An arginine stands on a strand of our target, Protein YrdA, offering a binder both a positive charge and a long hydrocarbon stem to lean on. Around it lie greasy strand residues and loops bearing acidic side chains. We followed a helical minibinder of 63 residues as it was edited against this surface. Every structure and every verdict on binding came from computation, and none was measured.

The target's sequence was: MSANLRPYKDLFPQTGQRVMIDATSVAIGDVRMADDVSIWPLVAIRGDVNYVAIGARTNIQDGSVLHVTHKSSSNPQGNPLIIGEEVTVGHKVMLHGCTIGNRVLVGMGSILLDGVVVEDDVMIGAGSLVPQNKRLESGYLYFGNPVKQIRPLTEAERAGLLYSANNYVKWKNDYLDQENHTQP

The binder started as: GMTLEELIEAIKTMSLAEKRELKEELFAALRHGENYSKKQQEDIKQALQEVMRQIVEDVENGQ

Predicted complex (target, then binder):
Amino acid sequence: MSANLRPYKDLFPQTGQRVMIDATSVAIGDVRMADDVSIWPLVAIRGDVNYVAIGARTNIQDGSVLHVTHKSSSNPQGNPLIIGEEVTVGHKVMLHGCTIGNRVLVGMGSILLDGVVVEDDVMIGAGSLVPQNKRLESGYLYFGNPVKQIRPLTEAERAGLLYSANNYVKWKNDYLDQENHTQP
Amino acid sequence: GMTLEELIEAIKTMSLAEKRELKEELFAALRHGENYSKKQQEDIKQALQEVMRQIVEDVENGQ
Repeated sequence: MSANLRPYKDLFPQTGQRVMIDATSVAIGDVRMADDVSIWPLVAIRGDVNYVAIGARTNIQDGSVLHVTHKSSSNPQGNPLIIGEEVTVGHKVMLHGCTIGNRVLVGMGSILLDGVVVEDDVMIGAGSLVPQNKRLESGYLYFGNPVKQIRPLTEAERAGLLYSANNYVKWKNDYLDQENHTQP
Repeated sequence: GMTLEELIEAIKTMSLAEKRELKEELFAALRHGENYSKKQQEDIKQALQEVMRQIVEDVENGQ
């Protein structure tokens, strides 16, 4: 058992191909990571009282915390944490029981709370707070504590969402290649 | 129509392309959530979560 992958009861993290998980990061329980996902240093991911699913080519940057919402009588399903494809989750982001679509940039230091739904192609400015159950509409920049819809994304910003994700895939591949070519 | 439970079961048999299409439809339904009861909105959200979970499990390299 890898020191940075741990079970919760009989649930163990599952990874696709070419997944990078830094040795300082931890994933516990029902955590599913598709191909080319990268988990950067000092990240904590806990799929214990609900599950975590992370789509292909998504990067979770340094110091971020990913957790879920437990099931209760008032919320029988709780909230899993679901992150789509080609998402950039910036440094020190807190994601708790939310659903995030594809090609989203979550600016560093942001907090996304339980029941939040973020559509595809959204940019969230650094240090933002997205309150419980808020829905962020595709194609916009959101910023603030609590967030406000600021303006539509420019074409350059929209393209930048994918560009960011692709860059992190290339960079994590350099880390993986370095490990594979390192001789004992 | 199809119950939430039936839709969730049907998702298991969909192709990846069908799941991605359903995901877009479910996001669109939530965007127009005022057209649905609170129960319906919650069901749509649960279906969205399930189809996205299955996409994560199904994704092929290079998609």

That arginine is R32. In the starting model, the binder's third helix lay across it and the nearby I54 and I82. The second helix presented R20, K23 and R31 to the target's E85, D120 and E119, respectively. This design served as the current lead, and each trial was built on the lead and compared with it.

We began with V59F, late in the third helix, where the valine rested on the target's A34. The edit was predicted to be harmless, with no real gain. The ring reached further, to the target's D35 and A56, but the extra surface apparently bought little, and the lead stayed.

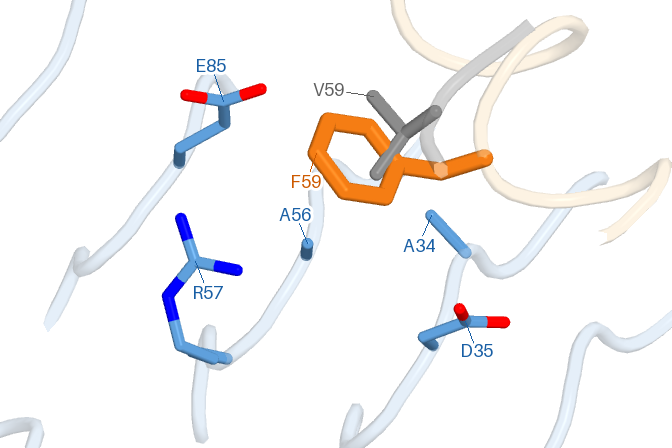
V59F near the target's A34, D35 and A56, with the old side chain in gray, the new one in orange and target residues in blue. In every panel, a dashed line is a polar contact in that particular model; some don't hold up in repeat predictions, and the text doesn't count them.

Next came R20N+I55Y. The binder's R20 formed a salt bridge with the target's E85, which I55, on the third helix, only grazed. This pair was expected to hurt badly. The tyrosine lay against E85 and hydrogen-bonded to it, while the asparagine merely brushed the target's N102. Elsewhere, R31 gained a backbone hydrogen bond with the target's R135, and Q49 lost its bond to the target's T99. Perhaps neutral contacts could not replace the charge pair, though either edit could have been responsible.

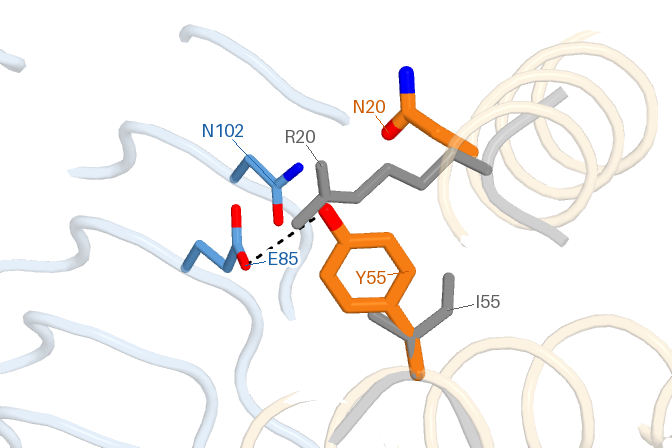
R20N+I55Y beside the target's E85 and N102.

Q49M+I55A shrank that same isoleucine and replaced a third-helix glutamine that sat against the target's P80 and I82 while hydrogen-bonding to T99. The result was computed to be strongly unfavorable, and the binder could not be placed with confidence. Methionine lacks glutamine's amide, and alanine might have weakened the binder's own packing, but both explanations are guesses.

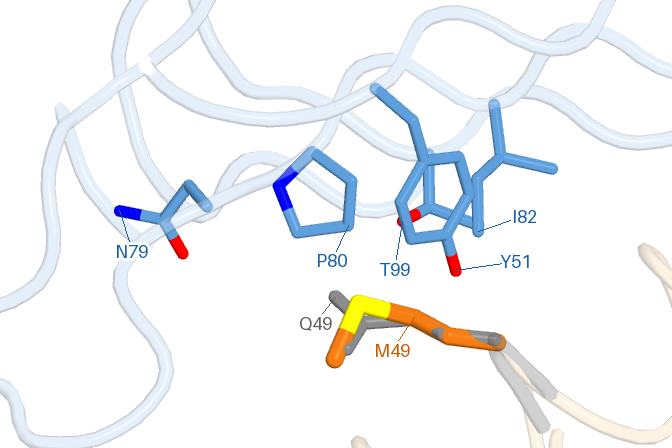
Q49M near the target's P80, I82 and T99.

On the second helix, R20K+R31E altered the arginines paired with the target's E85 and E119. The prediction was very harmful, with no dependable complex to inspect. Lysine kept its charge, whereas glutamate would have put an acid opposite an acid. That made the reversal the likelier culprit, although it was not tested alone.

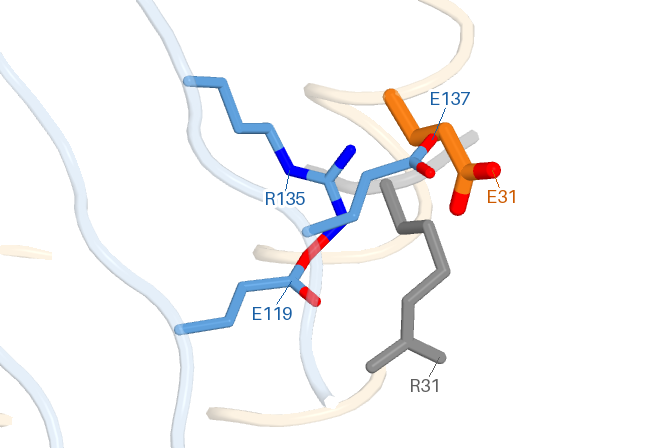
R31E near the target's E119, R135 and E137.

K23I+L30F made the same helix greasier. The lysine had bridged to the target's D120, and the leucine lightly touched its V117 and R135. These edits were expected to hurt a great deal, and the modelled placement was unreliable. Isoleucine cannot pair with aspartate, which may have mattered, as may the added ring.

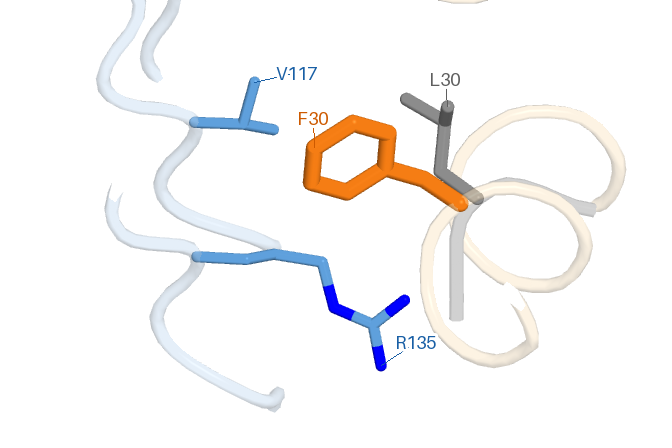
L30F beside the target's V117 and R135.

Q63R changed the binder's terminal residue, which had no lasting contact with the target. It was computed to be neutral. The arginine found no partner either, presumably because this tail lay away from the interface.

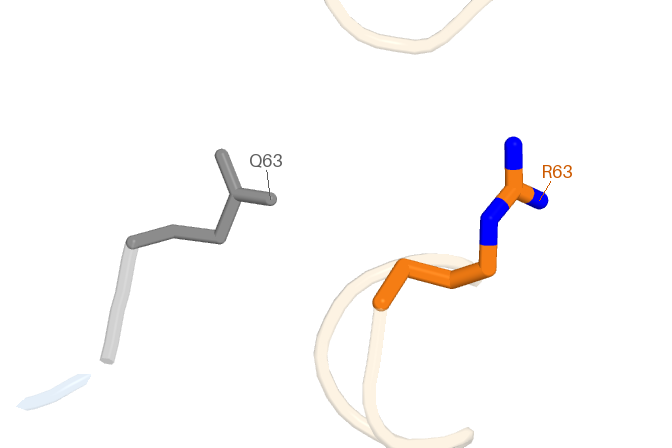
Q63R, with the old binder laid onto the new pose and no target residue close enough to draw.

In E24A+N61K, the second-helix glutamate sat near the target's like-charged D120, while the asparagine in the tail held no steady contact. Together the edits were predicted to be harmless but no more. Neither new residue engaged the target, though the binder's K23 picked up a hydrogen bond to the target's N102. The apparent repulsion had probably cost little, and the lead was unchanged.

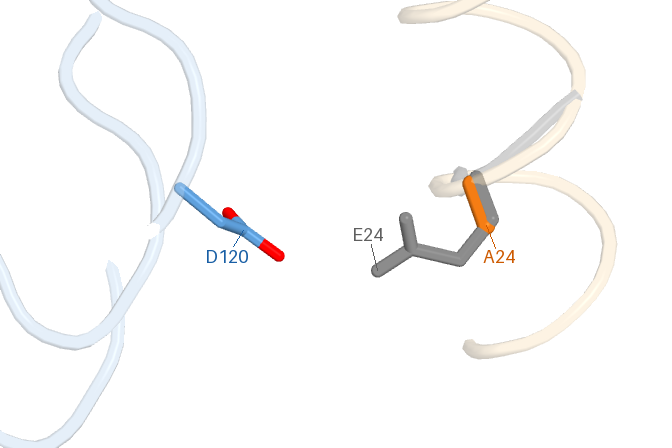
E24A near the target's D120.

E57D shortened the third-helix acid that both leaned on the target's R32 and formed a salt bridge with it. This was expected neither to help nor to hurt. Aspartate kept the bridge and gave up the packing, suggesting that the extra length was dispensable.

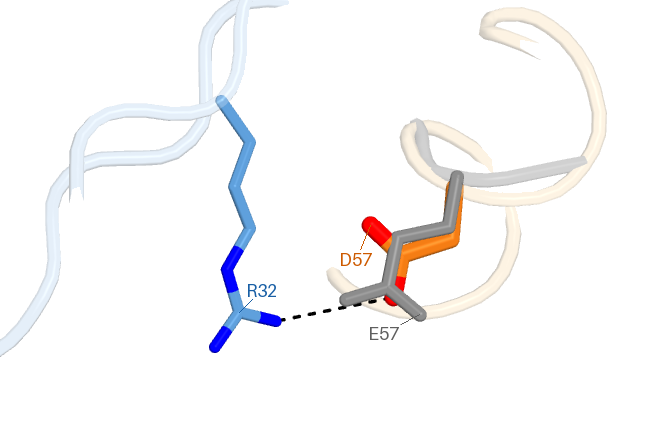
E57D facing the target's R32.

R31T+Q49F replaced the arginine paired with the target's E119 and the glutamine against its P80, I82 and T99. The combination was computed to be highly unfavorable and yielded no trustworthy arrangement. Each edit removed a polar partner, so either loss, or both, could have been the cause.

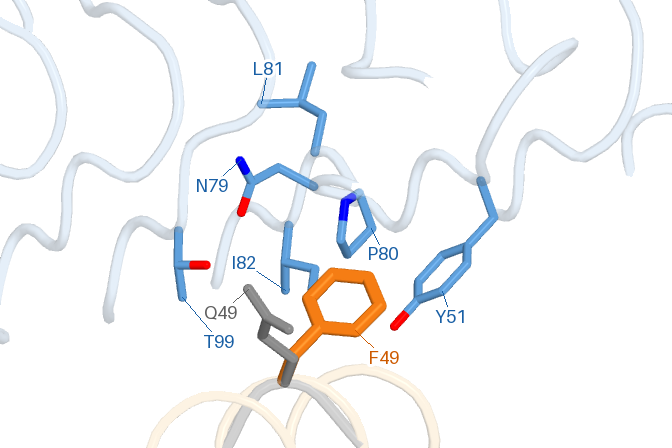
Q49F near the target's P80, I82 and T99, with the variant laid onto the earlier design's pose.

L30F+I55L revisited two light contacts, the leucine's with the target's V117 and R135 and the isoleucine's with its E85. The pair was predicted to be harmful. The phenylalanine settled onto V117 and R135, while the new leucine no longer held the target. Those contacts did not clearly explain the decline.

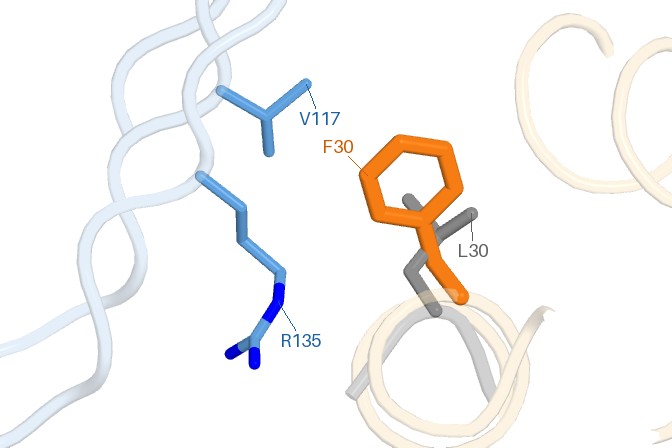
L30F with the target's V117 and R135.

With R53K, we came to a third-helix arginine that rested on the target's Y51, close to the positive R32. Predicted binding stayed about level. Lysine lay against both Y51 and R32, with the like charges still adjacent, so either long basic side chain seemed to serve.

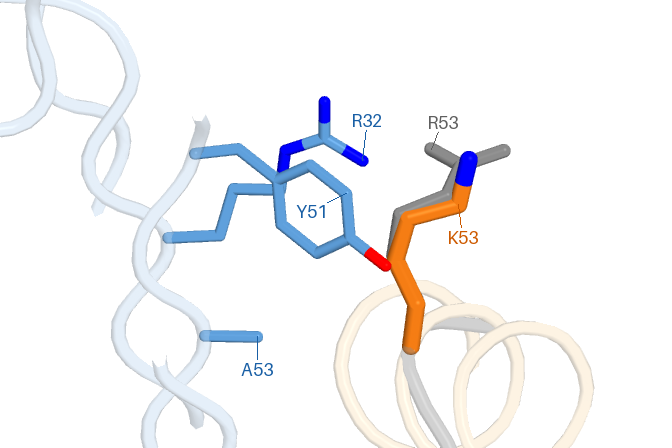
R53K among the target's R32, Y51 and A53.

R31F+E57D changed the binder's partners for the target's E119 and R32. It was expected to hurt severely, and no convincing bound position emerged. Because E57D alone had been neutral, the evidence pointed to R31F. A ring cannot answer the charge of E119, a reading consistent with the glutamate and threonine variants at position 31.

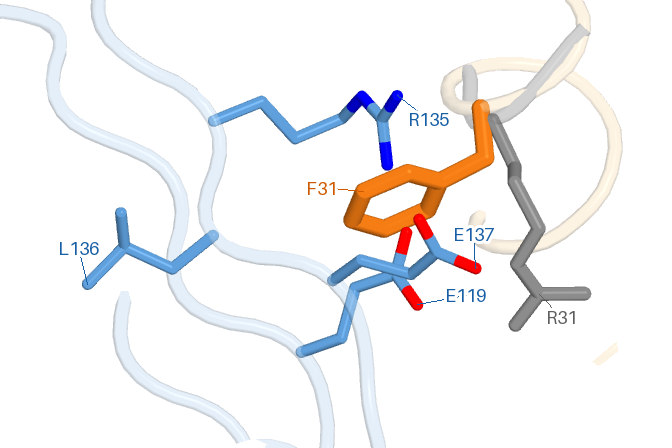
R31F near the target's E119 and R135, with the variant laid onto the earlier design's pose.

K23R exchanged the second-helix lysine that bridged to the target's D120. This edit was predicted to be helpful, and the variant became the current lead. Arginine kept the bridge and also hydrogen-bonded to the target's N102. Its broad guanidinium group may have held both partners more securely, since lysine had reached N102 in the E24A+N61K trial without a predicted benefit.

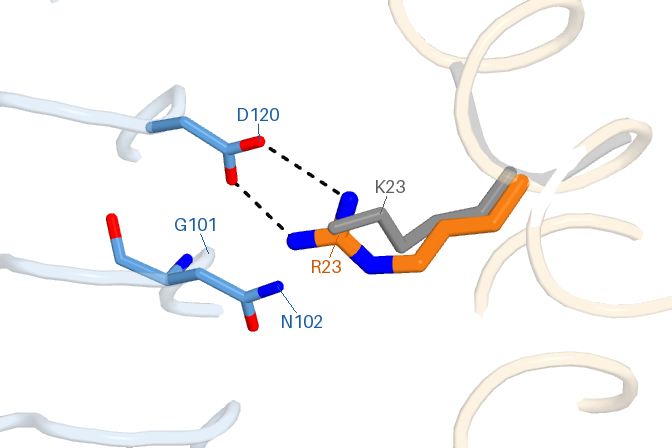
K23R with the target's G101, N102 and D120.

With R23 in place, V59G removed a side chain that now touched the target's A34 and D35. The computed effect was negligible, and the lead stayed. Glycine made no lasting contact, and the binder's neighboring E60 lost its packing against the target's Q14 and T15. The valine, it seemed, had contributed little.

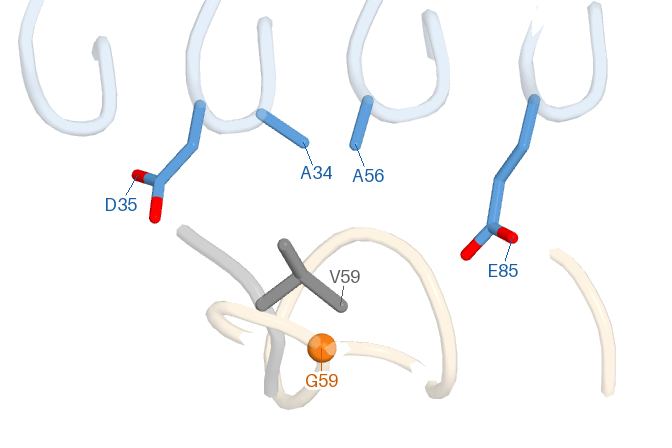
V59G near the target's A34, D35 and A56.

V59M+E60M changed that valine along with the adjacent glutamate, which lay on the target's Q14, T15 and G16 and hydrogen-bonded to the T15 backbone. The pair was computed to be favorable and became the lead. M59 touched the target's A56 and made a backbone-to-backbone hydrogen bond with its D35. M60 covered Q14, T15 and G16 and reached A34, while the binder's G62 gained a backbone hydrogen bond with D35. Flexible, nonpolar side chains may have seated the helix end better against these loops, but neither methionine could be credited alone.

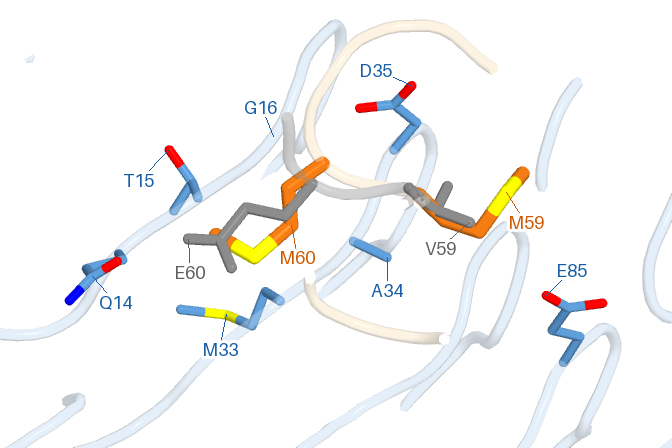
V59M+E60M against the target's Q14, T15, G16, A34 and D35.

The best design overall thus carried K23R+V59M+E60M. It was predicted to bind far better than the start, with a confidently modelled interface.

Its sequence was: GMTLEELIEAIKTMSLAEKRELREELFAALRHGENYSKKQQEDIKQALQEVMRQIVEDMMNGQ

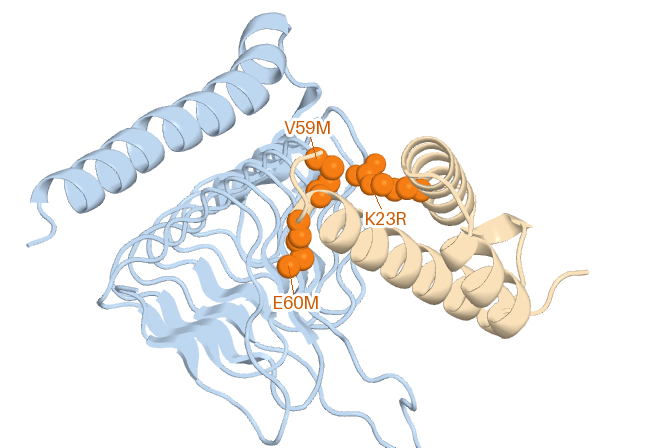
The final complex, with the target in pale blue, the binder in pale orange and the side chains that differ from the start as orange spheres.

So what did this target want? The predictions favored positive side chains facing its acidic loops: arginine at binder position 23 for D120 and N102, arginine at 31 for E119, and probably arginine at 20 for E85. Near the target's R32, they accepted either acid at 57 and either lysine or arginine at 53. They also favored methionines together at 59 and 60, against the loops around the target's T15, A34 and A56.

Nonpolar packing came from the binder's F27 on the target's V117, M52 on I82, and V56 on R32, A53 and I54, although these positions were never varied. The binder's Q49 supplied an amide for the target's T99. The predictions argued against removing the positive charges opposite the acidic loops. More tentatively, since these edits came only in pairs, they discouraged a greasy residue at 49, a ring at 30, or replacing the isoleucine at 55.